# A minibinder on the helical face of a DUF1798 protein

The surface covered by the binder, on a DUF1798 family protein from Geomicrobium, was a stretch of helices and loops with exposed hydrophobic side chains bordered by glutamates. Every structure and binding change described here was predicted by computation, and none was observed in an experiment.

Target sequence: MVQQLRERSLQLLSDVERAKQYHRQKQEGQSFSFEGTILPFVNEVQERVEVWRGEALAFAEENAMNTLNAVQIEHTYENMYVIPTESFQAHVREKRYEERIQAIYYVMELLFDEMNEKSNAD

Starting binder, 94 residues: MMSEEEEEELREVEERLDEELLDILSDLVKVFLFYGPEERRRMLREIERLEREMRRIVRSSSLSPAAKRRLLRRVEVQMRRLRRKFRERARRRR

Predicted starting complex, target first:
Amino acid sequence: MVQQLRERSLQLLSDVERAKQYHRQKQEGQSFSFEGTILPFVNEVQERVEVWRGEALAFAEENAMNTLNAVQIEHTYENMYVIPTESFQAHVREKRYEERIQAIYYVMELLFDEMNEKSNAD
Amino acid sequence: MMSEEEEEELREVEERLDEELLDILSDLVKVFLFYGPEERRRMLREIERLEREMRRIVRSSSLSPAAKRRLLRRVEVQMRRLRRKFRERARRRR
């Protein structure tokens, strides 16, 4: 459970970095194939975050994490659904886009801290 | 045989329709949370069908430039209908 959740979370963070790179390239004028790049990336992240959500919620319940962690996990799930498509849009609200990414980082940091506490206690 | 001007005109239409597909996908993912995985896949397949139809028309070796433009306008109408359909589904979810 903990090792799987750690791996899932690291993959999603890698997906966020890929999304940021695509967004930078889009802002620099690069075009992207809908069928070759956009849709496959969106589908891959959606599939990964679905698995992550179930594992993260189970971990939070089993470890009696602070009362807001389930809400934060659900917000991260929502942000992971939105970020991939917004990365390819030239007219996204940039402050909101960055706020979604920072919110993802914050929740992931809380989860890593808790997972590391569990590993150390063993 | 298409002229260079006709090729550029069709390329511009293809780019515009790609942006419309992305806008539709963006609207859809913002409401995905109201639907189960099977419904999400079905909605994605509708987008994929329109993308495939658009590409088939653009890449056809048997259609004249005028025929391509006419058919692509029909695809654009279908894309706008799909976007409205997803927005209506979002309003019905609570």

At the start, the binder's first helix lay along target F34, I38, T85 and F88, while its second helix offered arginines to target E35 and E50. Each trial began from the running best, and mutations always refer to the binder.

## The first two helices and the loop between them

Trial 1 combined L22->Y, L25->I, K30->Q and E51->R, and the variant seemed, by prediction, to bind far less strongly. In helix 1, L22 had rested against target I38, F88 and Q89, and L25 against F34, L39, V42 and T85. Binder K30 and E51 had lain near target E86 and F34, respectively. No reliable pose emerged, but reshaping both leucines may have spoiled their fit.

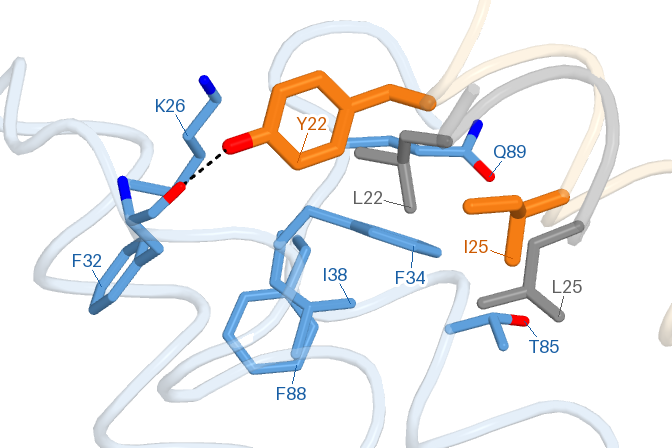
L22->Y and L25->I near target F34, I38 and F88, with old side chains gray, new ones orange and target residues blue. Here and below, any dashes link polar atoms that lie close in one sampled model; only those that persist from model to model count as bonds in the text.

When trial 2 introduced E48->K and E51->R, predicted binding weakened. These helix 2 glutamates had touched target L39 and F34, respectively. Reversing the charge at 51 might have relieved repulsion from target E35, but the variant could not be placed reliably, leaving the loss unexplained.

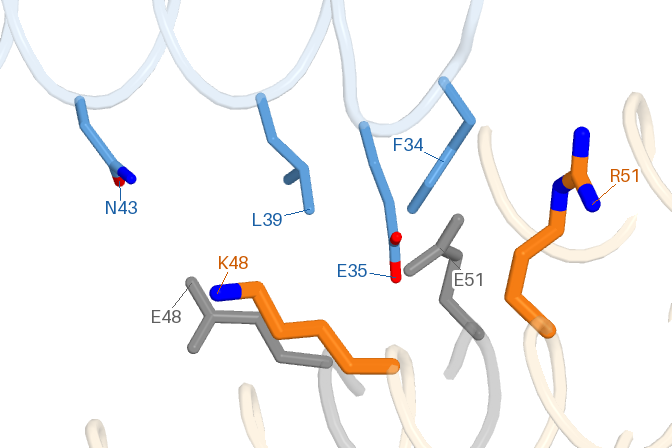
E48->K and E51->R beside target F34, E35 and L39.

Given L21->F, L22->F, S26->P and E51->K in trial 3, the running best was expected to remain much the better binder. Binder L21 and E51 had flanked target F34, and S26 had hydrogen-bonded to target Q89. The new pose was uncertain. Proline could have distorted helix 1, and the larger rings could have crowded the interface.

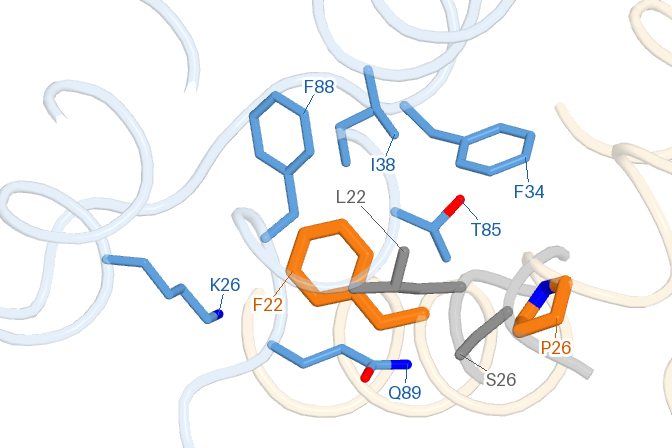
L22->F and S26->P near target I38, F88 and Q89.

In trial 4, F32->W and L33->Q made the modelled binder less sticky. At the end of helix 1, F32 had leaned on target Q46 and Y81, while L33, in the following loop, had covered target Y77 and E78. Tryptophan may have been too bulky, though there was no dependable pose to check.

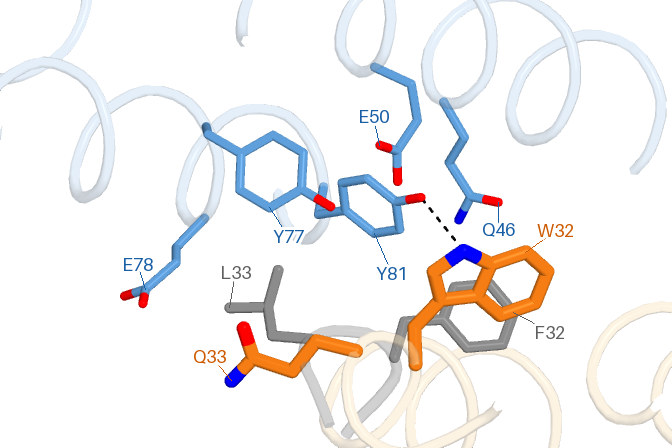
F32->W and L33->Q among target Q46, Y77, E78 and Y81.

With L33->D and R59->F in trial 5, the binder was predicted to hold less tightly. The model again settled on no clear pose. Aspartate would have brought a negative charge near target E78, and phenylalanine could not keep R59's salt bridge from helix 2 to target E35. Either could have contributed.

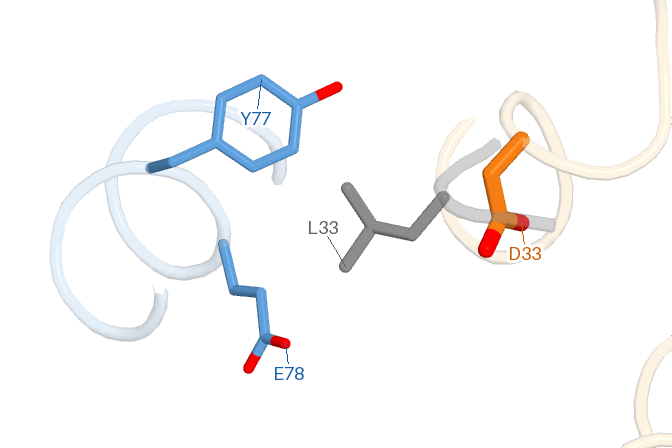
L33->D beside target Y77 and E78.

The trial 6 variant, carrying L21->V, L25->Q, E48->M and E51->L, seemed in the model to bind less strongly. All four positions had touched target F34 or L39. Its placement was unresolved, but shortening L21 and making L25 polar plausibly left that greasy patch poorly covered.

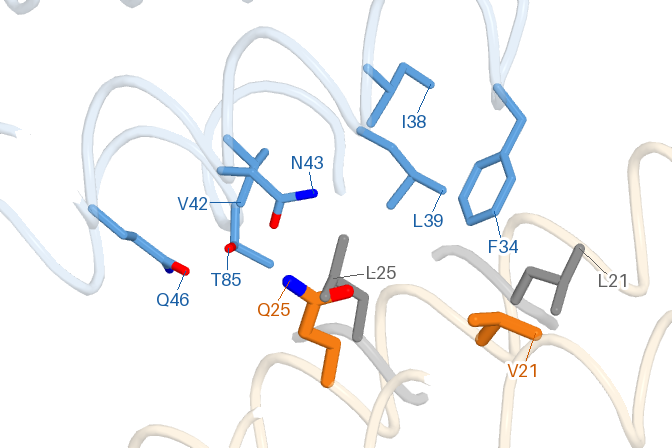
L21->V and L25->Q near target F34, L39 and V42.

## Around target Y81 and Q89

When trial 7 introduced F32->V and V77->R, predicted binding improved greatly, and both were carried forward. Valine kept contact with target Y81 but gave up Q46, and binder V29 and P37 gained contacts with target V82 and E50. Binder R40 traded its bonds to target E50 and Y81 for one to N43. A smaller residue at 32 may have let the binder settle differently. Position 77, in helix 3, had no consistent target contact either way, but its contribution could not be separated.

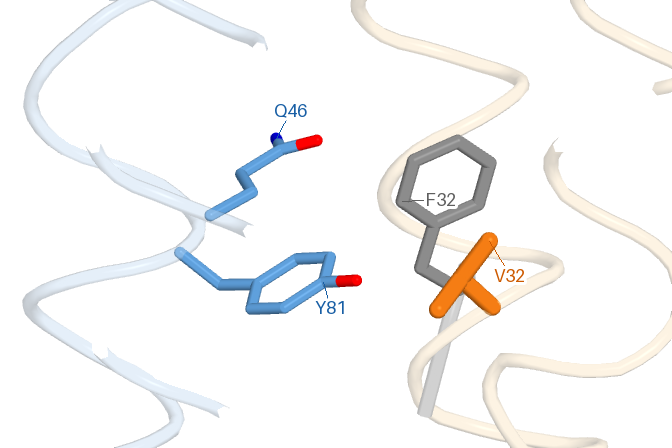
F32->V beside target Q46 and Y81.

Trial 8 made P37->H and R55->W, leaving the running best as the better predicted binder. Both sat in helix 2. Histidine added a hydrogen bond to target E50 and a contact with Y81, whereas tryptophan lost arginine's salt bridge to target E35 and only grazed it. The lost charge pair may have outweighed the gains.

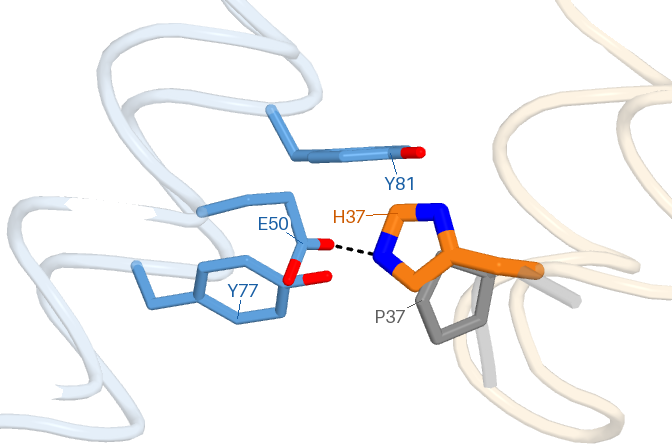
P37->H near target E50, Y77 and Y81.

In trial 9, L22->Q, D23->T, E48->T and E51->S rendered the modelled binder far less sticky. The pose moved, with Q22 leaving target F88 and Q89 for F34, and T23 losing aspartate's hydrogen bond to Q89. Binder T48 swapped target L39 for a bond to N43, while S51 merely brushed F34. Polar replacements apparently could not sustain the earlier packing.

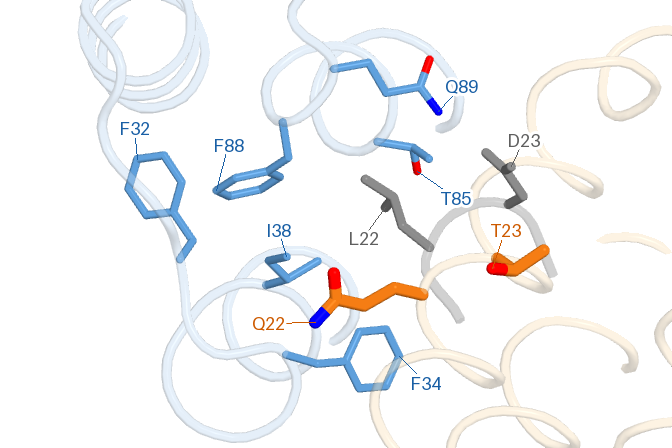
L22->Q and D23->T near target F34, F88 and Q89.

With L22->Q and V29->I in trial 10, computed binding was far weaker. No trustworthy pose was found. Glutamine probably suited target F88 poorly, and isoleucine added bulk where V29 had met target Y81 and V82, so both remained suspects.

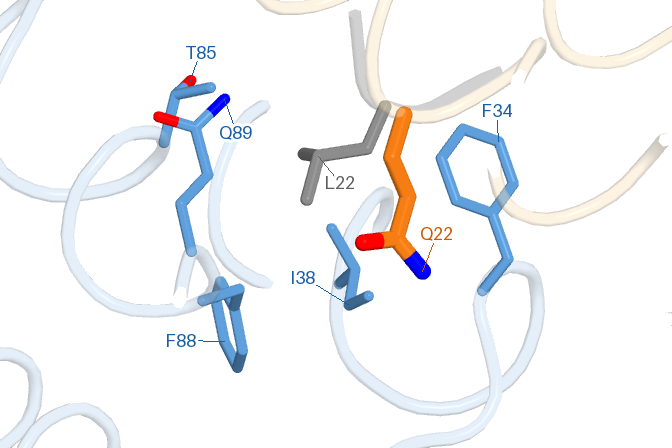
L22->Q near target I38, F88 and Q89.

## The N-terminus and the third helix

The trial 11 variant, M1->S, seemed by prediction to bind more strongly and became the running best. Neither residue held a steady contact with the target, yet the pose shifted. Binder D18 gained a hydrogen bond to the backbone of target F34, and helix 3 engaged target E35 through R77 and Q78. The contacts did not explain how the terminal mutation caused this.

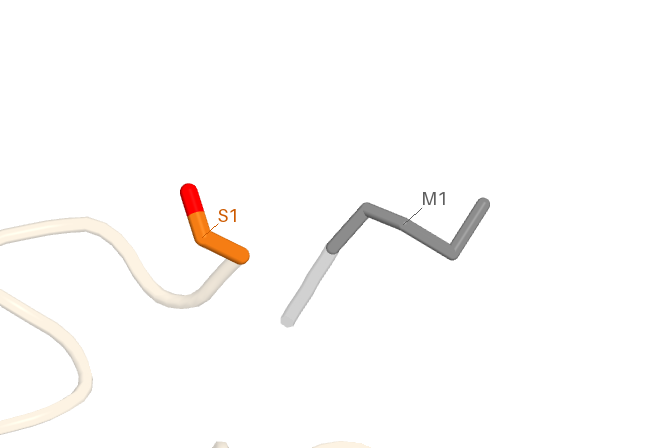
M1->S, with the old binder laid onto the new pose and no target residue close enough to draw.

When trial 12 introduced L22->V, L33->R, K85->Y and R89->M, predicted binding was essentially unchanged, and none was kept. Valine retained target I38, F88 and Q89, while R33 touched E78 but left Y81. In helix 3, Y85 gained contact with target L39 and V42 but lost lysine's bond to N43. Binder M89 still touched target Y81 but lacked arginine's bonds to it and E47. Gains and losses may have cancelled.

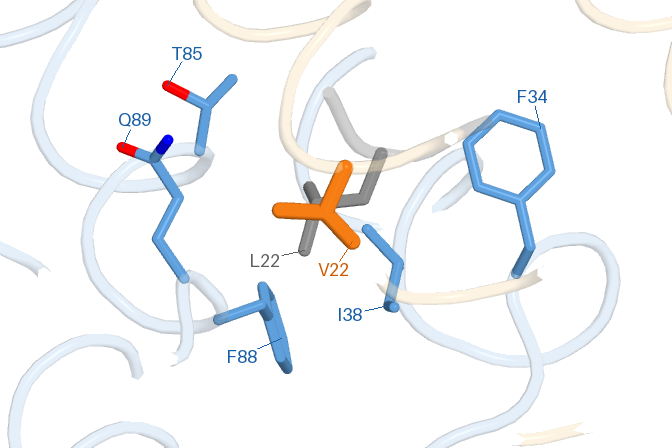
L22->V beside target I38, F88 and Q89.

With L22->V, L33->R, R81->L and R89->I in trial 13, the running best was predicted to be outperformed, and all four were kept. Binder V22 again held leucine's contacts, and R33 lay against target Y77 and E78. In helix 3, L81 settled onto target L39, which arginine had only skimmed, while I89 lost touch with the target. Comparison with trial 12 suggested that the helix 3 differences mattered, perhaps the new hydrophobic contact together with keeping K85.

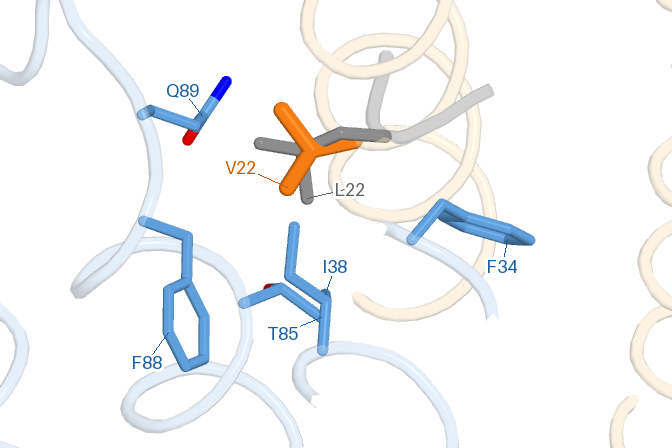
L22->V near target F34, I38 and F88.

## Along the first helix

In trial 14, S26->T left the modelled binder no more or less sticky, and it was not adopted. Serine's hydrogen bond to target Q89 gave way to one with T85, and threonine nestled against both. Binder D18 lost its bond to target F34, so the changes may have been an even exchange.

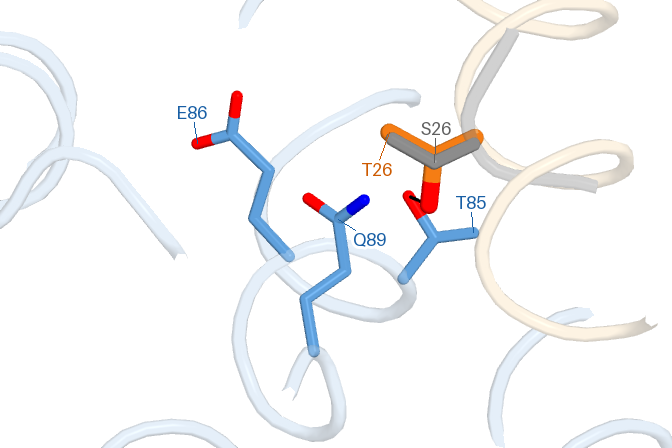
S26->T beside target T85, E86 and Q89.

With D23->E, K30->R, R77->Q and R92->Y in trial 15, the binder was predicted to hold just as tightly, and the running best stayed. Binder E23 kept the hydrogen bond to target Q89, and R30 kept the salt bridge to E86, as such conservative swaps often do. In helix 3, Q77 forfeited the salt bridge to target E35, and Y92 those to E47 and E50, suggesting that these charge pairs were dispensable here.

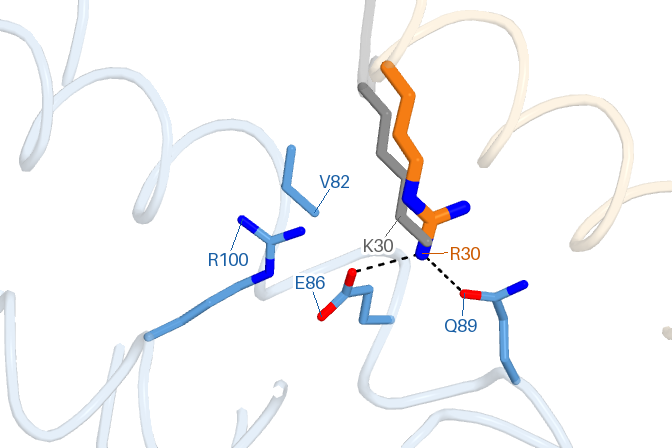
K30->R near target V82, E86 and R100.

The trial 16 variant, L25->F with S26->T, seemed in the model to bind less strongly. Phenylalanine added target I38 and L39 to leucine's contacts, and threonine again bonded to target T85, but binder D18 lost its hold on target S33 and F34. Because S26->T alone had been neutral, the ring was the likelier cause. Its bulk may have disturbed the fit despite the extra contacts.

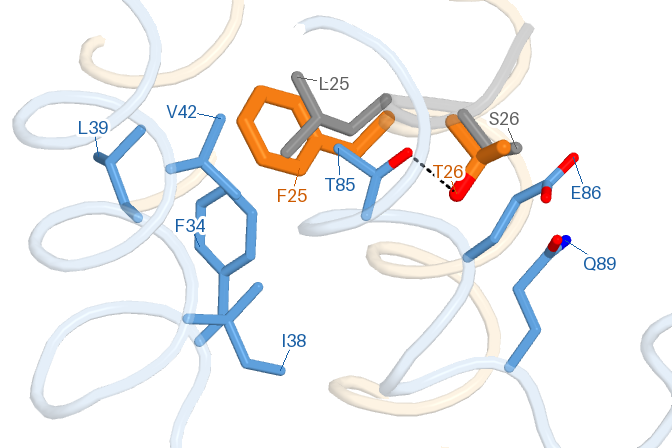
L25->F and S26->T near target F34, L39, V42 and T85.

When trial 17 introduced D18->T and V29->A, predicted binding improved, and both were kept. Threonine gave up aspartate's contacts with target S33 and F34 but removed a negative charge near E35. Alanine still touched target Y81 and V82, and binder L25 regained target L39 while losing V42. Less repulsion, a closer fit or both could have helped.

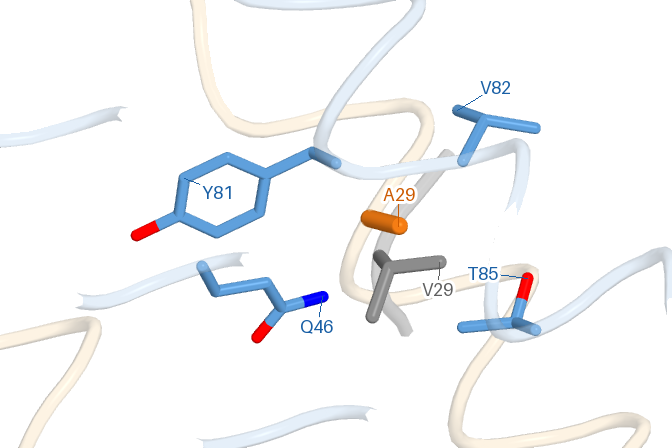
V29->A near target Y81, V82 and T85.

## The whole interface

The trial 17 design was the best overall, with a confidently modelled interface and far stronger predicted binding than the start. It carried M1->S, D18->T, L22->V, V29->A, F32->V, L33->R, V77->R, R81->L and R89->I.

Final binder: SMSEEEEEELREVEERLTEELVDILSDLAKVVRFYGPEERRRMLREIERLEREMRRIVRSSSLSPAAKRRLLRRVERQMRLLRRKFREIARRRR

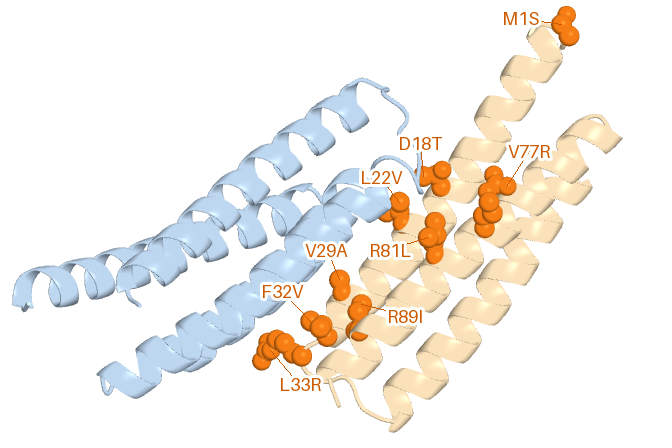
The final complex, with the target pale blue, the binder pale orange and side chains that differ from the start as orange spheres.

The predictions favored modest aliphatic side chains along binder helix 1: leucines at 21 and 25 over target F34, leucine or valine at 22 against I38 and F88, and small residues at 29 and 32 against Y81. Helix 3 completed the cover, with L81 on target L39.

Around that core, the favored design used polar partners: binder D23 for target Q89, K30 for E86, R33 for E78, R74 and Q78 for E35, and K85 for N43 and Q46. Positions 23, 26 and 30 tolerated conservative swaps.

The predictions argued against aromatic or polar replacements at 22 and 25, extra bulk at 29 and 32, proline within helix 1, and acids beside the target's glutamates. Most of these preferences were inferred from combined mutations, so they were firmer as a pattern than for any single residue.